Designing an antibody Fv against a glutamate synthase domain protein

The target is the glutamate synthase alpha subunit C-terminal domain-containing protein from a Candidatus Bathyarchaeota archaeon: MQKNAGNRLGASMTGGKIIVSGVVDELMPTFTVDAMKKKTKVDDTFKAEGPFYVFLGDLAENGNGKLFISKANNPQLTKYDKFL

The starting Fv, numbered sequentially along each chain, is: VH: QVQLTESGPGLVAPSQSLSITCTVSGFSLNLYPLHWVRQPPGKGLEWLVVILKKDKALYNSALKSRLSISKDNSKSQVFLKMNSLQTDDTAMYYCARGENMEYWGQGTTLTVSS VL: DIELTQSPATLSVTPGDSVSLSCRASQSVGNYLHWYQQKSHESPRLLIKYGKKLASGIPSRFSGSGSGTDFTLSINSVETEDFGMYFCQQDLGVTYTFGGGTKLEIK

A model of the two together, with the target as the first chain:
Amino acid sequence: MQKNAGNRLGASMTGGKIIVSGVVDELMPTFTVDAMKKKTKVDDTFKAEGPFYVFLGDLAENGNGKLFISKANNPQLTKYDKFL
Amino acid sequence: QVQLTESGPGLVAPSQSLSITCTVSGFSLNLYPLHWVRQPPGKGLEWLVVILKKDKALYNSALKSRLSISKDNSKSQVFLKMNSLQTDDTAMYYCARGENMEYWGQGTTLTVSS
Amino acid sequence: DIELTQSPATLSVTPGDSVSLSCRASQSVGNYLHWYQQKSHESPRLLIKYGKKLASGIPSRFSGSGSGTDFTLSINSVETEDFGMYFCQQDLGVTYTFGGGTKLEIK
Repeated sequence: MQKNAGNRLGASMTGGKIIVSGVVDELMPTFTVDAMKKKTKVDDTFKAEGPFYVFLGDLAENGNGKLFISKANNPQLTKYDKFL
Repeated sequence: QVQLTESGPGLVAPSQSLSITCTVSGFSLNLYPLHWVRQPPGKGLEWLVVILKKDKALYNSALKSRLSISKDNSKSQVFLKMNSLQTDDTAMYYCARGENMEYWGQGTTLTVSS
Repeated sequence: DIELTQSPATLSVTPGDSVSLSCRASQSVGNYLHWYQQKSHESPRLLIKYGKKLASGIPSRFSGSGSGTDFTLSINSVETEDFGMYFCQQDLGVTYTFGGGTKLEIK
């Protein structure tokens, strides 16, 4: 889980999970919105509270990794609501 | 280099259906949304539809009942279909790539006339 | 749908003038407002994204400002290649919409 992310979040990602609770500067075009989640598992005993936008990628790598990005801290992502 | 090229029938009679094609090169249709936008002669731009990376589509609400979009990744083509054409559907039709429509084709003219 | 109203409809200027073009949204679009240029007999070209970010290859004499409902495209010292149509476009709403355009023409 990381607070903030720059402009290459998830680059070359093929799988796994990245949780960003802070601000994302720019989402790579090779990620696509997948879902909205209220919380996500960090480990066996802890779930991070959302809501989170979930993005799938890196699609350029045929990846199935997931980016969980805080909705509250990234209001610029509201435009993706129409695709959910 | 990124290229988009529109092709279509040019002239169609009223009440008929339209099919126009956007042929792309220099990128994969799986990685970028593709839009259709039209412009009647001497008028502004009207957004029609987008097909997304995972094949979901969003349509102009006023035209949704008459429009459909599909793509063929193996041919690098996106297809726009429009039913029940009328003379006010006469326009230049563009395809454009990307979330912010960064790349545009040259357009193809459709004239709907008796 | 979110309506975008551009003003003025036509703006006549001499090269070297500085100008501002207005786009107003019928409801807040946050910063989801983008600007396009269309010269005579050409396809549209992206100028500004997210209210203020220059697109690749766009000269620095172009700038954008505003958020919410009121947006401005500014051209500092208009050049002869800048004449043409300018459209704003929003992508926050359920559908995408364009404004009606502003024609920038030589005085």

Every structure and binding outcome described here is a computed prediction, not a measurement.

1. The first round combines heavy-chain L31S/K53P with light-chain G30Y. L31 rests against target L59 and A60, K53 hydrogen-bonds to the backbone of target P29 and F31, and G30 makes no lasting contact. Might this variant be expected to bind more poorly? No; it should bind better, and it becomes the incumbent. S31 hydrogen-bonds to the backbone of target L59, P53 lies against that leucine, and Y30 grazes target T78. Heavy-chain Y32 now meets target T30, and light-chain K49 and K53 form salt bridges with target E26 and D25, respectively. A closer fit around L59 may help, but no swap can be credited alone.

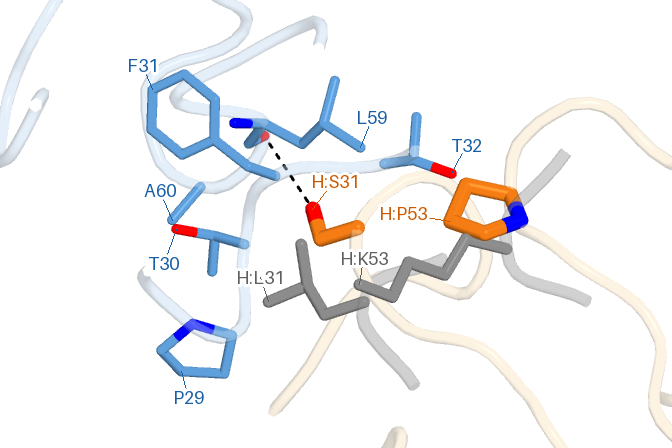
Heavy-chain L31S/K53P near target P29, F31 and L59, with old side chains in gray, new ones in orange and target residues in blue. Throughout, dashed lines are the polar contacts of just the one model drawn; the discussion ignores those that don't recur across predictions.

2. Heavy-chain L52F replaces a CDR-H2 leucine that sits against F83 on a target helix. Which prediction fits: stronger binder, weaker binder or no change? Much weaker binder, so the incumbent stays. The variant cannot be placed reliably on the target. Phenylalanine is also hydrophobic, but its rigid ring probably needs more room than this spot offers.

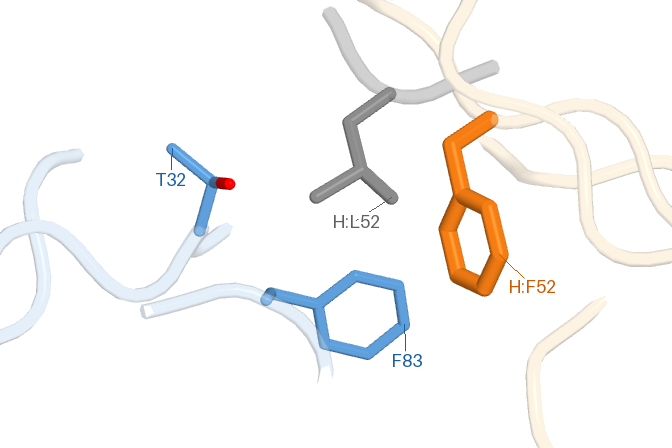
Heavy-chain L52F with target T32 and F83.

3. Light-chain Y30S shortens the CDR-L1 residue that grazes target T78. Does it render the binder less effective in the prediction? No; about equally effective, and the incumbent keeps Y30. Serine makes no lasting contact. The salt bridges from light-chain K49 and K53 disappear, while heavy-chain K54 reaches target L56 and light-chain G93 takes over from L92 in bonding to target K82. Neither the tyrosine nor those bridges seem essential at this stage.

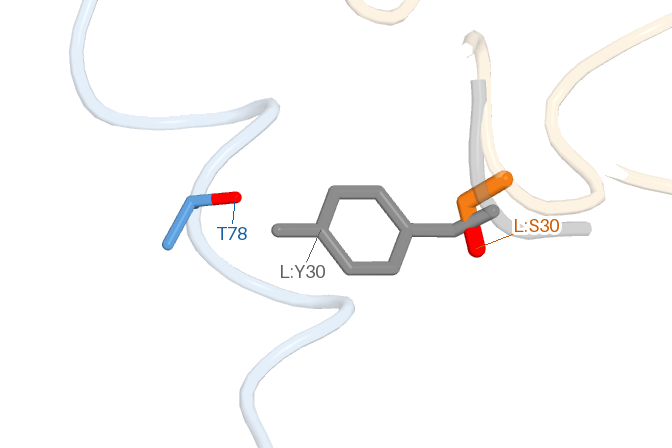
Light-chain Y30S beside target T78.

4. This round pairs heavy-chain K56I with light-chain D91E. K56 lies along target F83, while D91 forms a salt bridge with target K79 and a backbone hydrogen bond to target K82. Might the pair be expected to bind more poorly? Yes, far poorer binding is expected, and both swaps are dropped. No dependable binding arrangement emerges. Branched isoleucine may fit badly where flexible lysine lay, or the longer glutamate may misplace its charge; the round cannot separate these explanations.

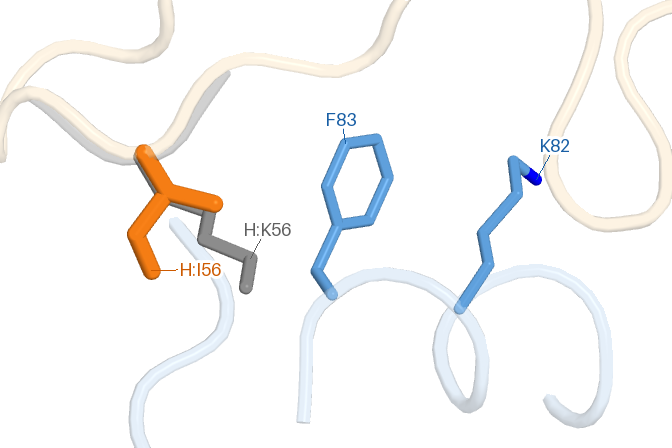
Heavy-chain K56I, laid onto the earlier design's pose, with target K82 and F83.

5. Heavy-chain K54R/D55G changes neighbors in CDR-H2. K54 only brushes target T32 and L56, and D55 has no regular partner. Is the prediction a stronger binder, a weaker binder or no change? Stronger binder, and both swaps enter the incumbent. R54 forms a salt bridge with D34 on a target strand and settles against target L56, while G55 stays out of contact. Arginine's reach and broad charged tip plausibly explain the gain, though glycine could also help the loop turn.

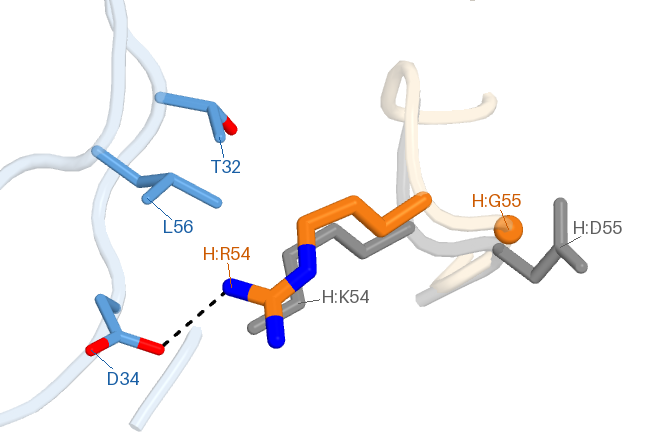
Heavy-chain K54R/D55G with target T32, D34 and L56.

6. Heavy-chain L58W enlarges a leucine nestled against target K82 and F83. Does the swap make the modelled binder less effective? Yes, far less effective, and L58 stays. The prediction finds no convincing placement for the complex. Tryptophan's double ring probably crowds the helix, suggesting, as round 2 does, that space around F83 is tight.

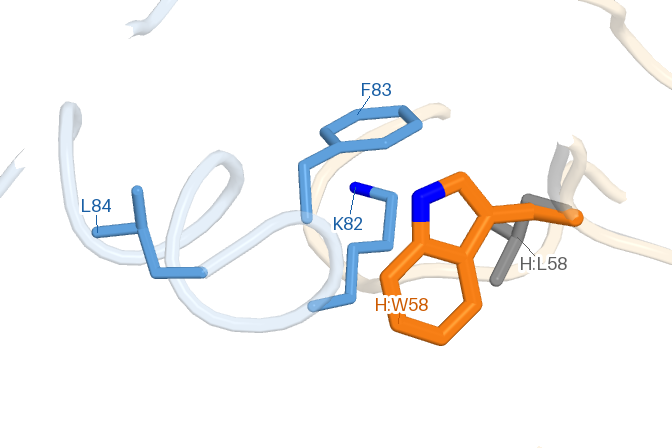
Heavy-chain L58W, laid onto the earlier design's pose, with target K82, F83 and L84.

7. Heavy-chain R54S comes with light-chain Y30K. R54 engages target D34 and L56, and Y30 now leans on target Q76. Should we expect poorer binding? Yes, poorer binding is expected, so the incumbent stands. S54 loses hold of the target, although K30 hydrogen-bonds to target T78. Heavy-chain K56 also leaves target F83, and light-chain K49 and Y50 leave target E26. Losing the arginine is a likely cause, but the lysine may contribute.

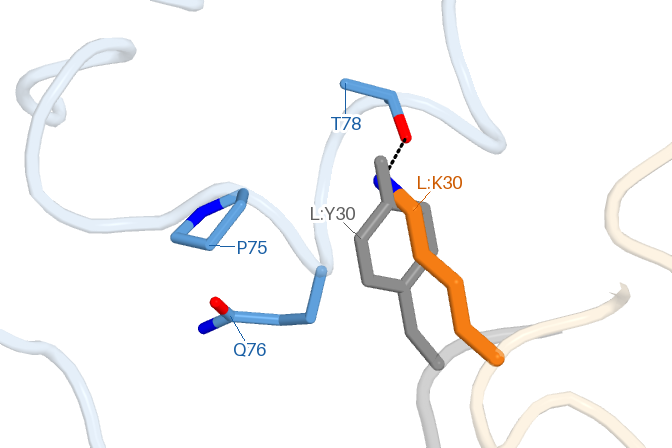
Light-chain Y30K with target P75, Q76 and T78.

8. Light-chain L92S/V94K alters CDR-L3. L92 touches target K79 and makes a backbone hydrogen bond to target K82, which V94 only skims. Where does the prediction fall: stronger, weaker or unchanged? Stronger, giving a new incumbent. Both new residues touch the target only lightly. Light-chain G93 picks up the bond to K82, light-chain Y30 reaches target P75, and heavy-chain Y32 reaches target P29, while light-chain Y32 loses its hydrogen bond to target Q76. The benefit may come from a resettling of the interface, with neither swap's share known.

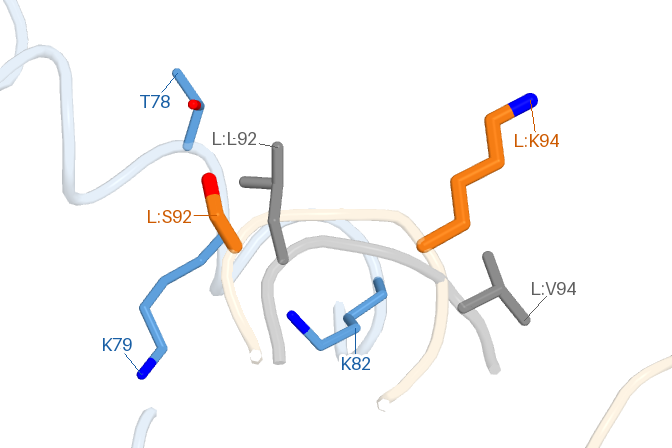
Light-chain L92S/V94K with target T78, K79 and K82.

9. Heavy-chain R54K exchanges one positive residue for another at the position contacting target D34 and L56. Does this render the predicted binder less effective? Yes, less effective, and arginine is retained. Lysine merely brushes target T32, L56 and L59, forming no salt bridge. Charge alone is evidently insufficient. Since heavy-chain G55 is still present, this result supports a real role for arginine in round 5.

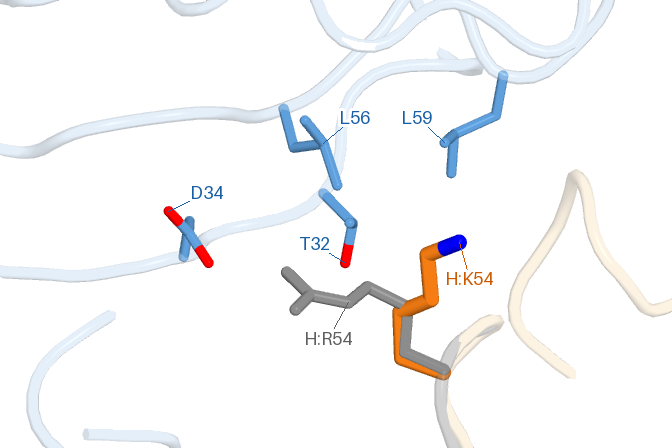
Heavy-chain R54K with target T32, D34, L56 and L59.

10. Heavy-chain L52M is paired with light-chain K53Y. L52 contacts target F83, and K53 forms salt bridges with D25 and E26 in a target loop. Might this variant be expected to bind more poorly? Yes, far more poorly, and neither swap is kept. M52 still meets F83, but Y53 has no lasting partner, and light-chain Y96 loses target K82. Removing a positive charge beside the acidic loop may be costly. However, round 3 sheds salt bridges there without a penalty, so methionine's different shape remains a suspect.

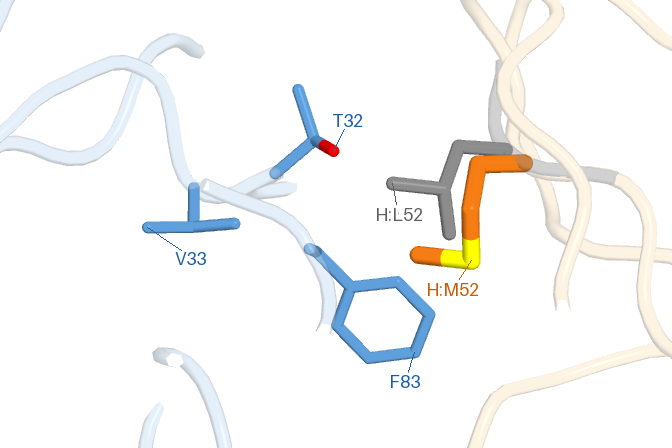
Heavy-chain L52M with target T32, V33 and F83.

11. Light-chain Y32L replaces a CDR-L1 tyrosine lying against Q76 and K79 on the target helix. Is this predicted to give a stronger binder, a weaker binder or no change? Stronger binder, and L32 joins the incumbent. Leucine touches the same residues, so the contacts do not explain the gain. Perhaps a smaller nonpolar side chain fits more easily against their hydrocarbon portions.

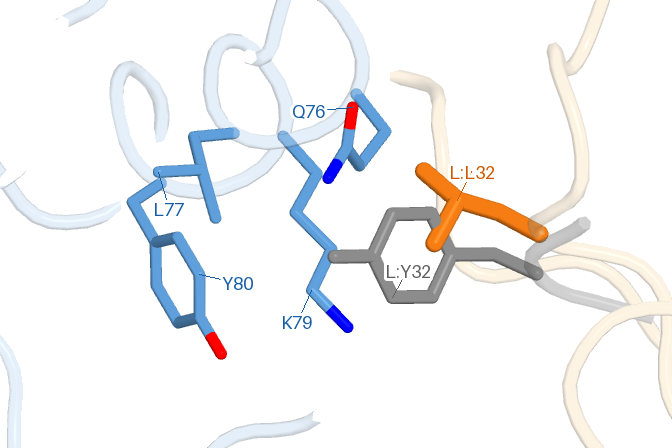
Light-chain Y32L with target Q76, L77, K79 and Y80.

12. This round combines heavy-chain Y32G with light-chain Y96I. Y32 covers target P29 and T30, while Y96 lies against target K82. Does the pair make the computed binder less effective? Yes, far less effective, and both tyrosines stay. G32 scarcely reaches P29, I96 loses contact, and heavy-chain S31 gives up its hydrogen bond to target L59. Aromatic rings offer broad surfaces to proline and lysine, and losing them probably loosens the interface, though either swap could dominate.

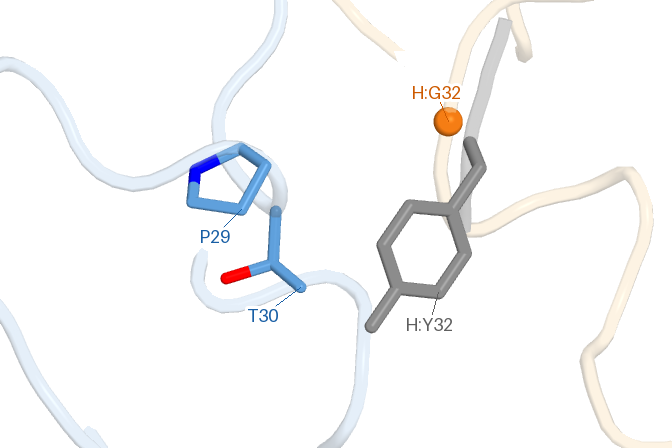
Heavy-chain Y32G with target P29 and T30.

13. Heavy-chain L34M changes a CDR-H1 residue that has no regular contact with the target. Might it be expected to bind more poorly? No; binding should be similar, and the incumbent keeps L34. Methionine also stays clear of the target. A conservative hydrophobic swap away from the contact surface apparently matters little.

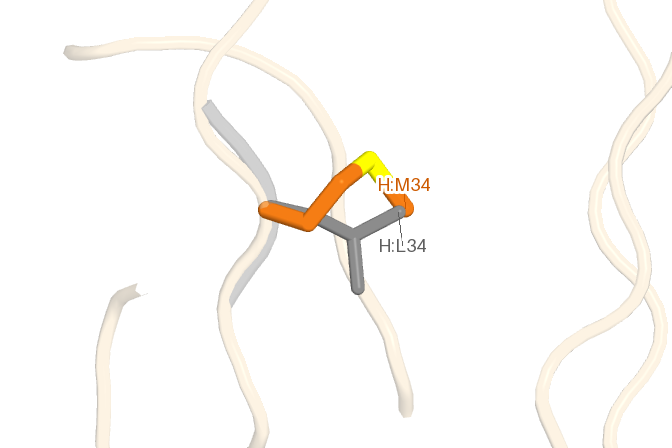
Heavy-chain L34M, with no target residue close enough to be drawn.

14. Heavy-chain R54G removes the side chain that pairs with target D34 and rests on target L56; R54 now also hydrogen-bonds to the backbone of target V33. Which is predicted: stronger binding, weaker binding or no change? Weaker binding, so R54 stays. Glycine keeps none of these contacts. Together with the lysine and serine variants, this suggests that the site rewards arginine's combination of length, charge and hydrogen bonding.

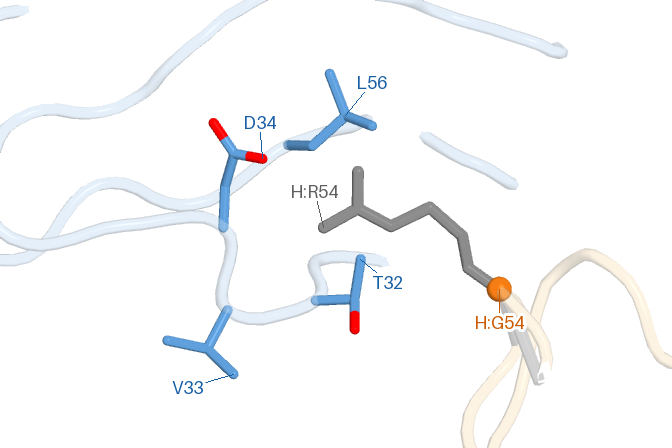
Heavy-chain R54G with target T32, V33, D34 and L56.

15. Heavy-chain Y32K accompanies light-chain K53E. Y32 sits against target P29 and T30, while K53 forms salt bridges with target D25 and E26 and hydrogen-bonds to the D25 backbone. Does the pair render the predicted binder less effective? Yes, far less effective, and the incumbent is unchanged. The variant has no trustworthy placement on the target. Glutamate would likely be repelled by the acidic loop, and lysine lacks tyrosine's flat face, but their effects cannot be separated.

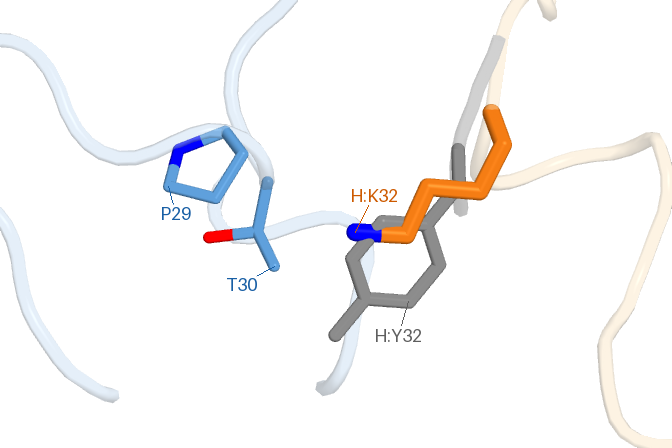
Heavy-chain Y32K with target P29 and T30.

The best design is the incumbent from round 11, carrying heavy-chain L31S/K53P/K54R/D55G and light-chain G30Y/Y32L/L92S/V94K. It is predicted to bind far better than the start, with a confidently modelled interface.

Its sequence is: VH: QVQLTESGPGLVAPSQSLSITCTVSGFSLNSYPLHWVRQPPGKGLEWLVVILPRGKALYNSALKSRLSISKDNSKSQVFLKMNSLQTDDTAMYYCARGENMEYWGQGTTLTVSS VL: DIELTQSPATLSVTPGDSVSLSCRASQSVYNLLHWYQQKSHESPRLLIKYGKKLASGIPSRFSGSGSGTDFTLSINSVETEDFGMYFCQQDSGKTYTFGGGTKLEIK

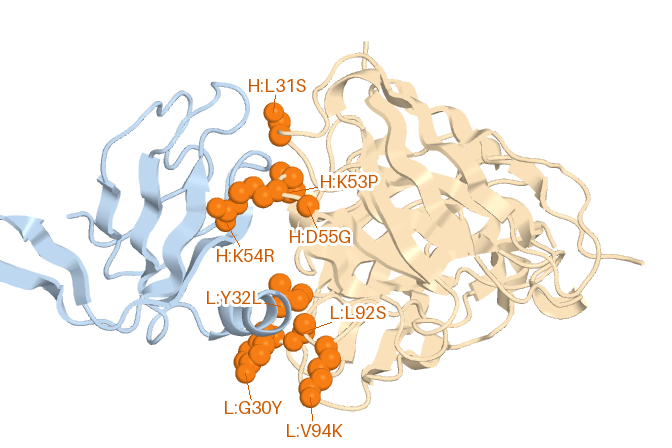
The final complex, with the target in pale blue, the binder in pale orange and side chains that differ from the start as orange spheres.

Along the target helix, the predictions favor a close fit without added bulk. Heavy-chain V50, L52, K56 and L58 surround target F83, and large aromatics at 52 or 58 are best avoided. Light-chain L32 is preferred to tyrosine against target Q76 and K79. The best design also meets target K79 with acidic light-chain D91 and heavy-chain E99, and target K82 with light-chain Y96. E99 is never varied, and the others change only in paired swaps, so their individual importance is uncertain.

On the target strands, the predictions favor arginine at heavy-chain 54, reaching V33, D34 and L56; lysine and glycine each do worse. At the target loops, they favor small heavy-chain S31 and P53 beside L59, aromatic heavy-chain Y32 over P29 and T30, and positive light-chain K49 and K53 facing D25 and E26. These loop preferences rest on contacts and combined swaps, but they argue against stripping away the aromatic ring or placing a negative charge opposite the acidic pair.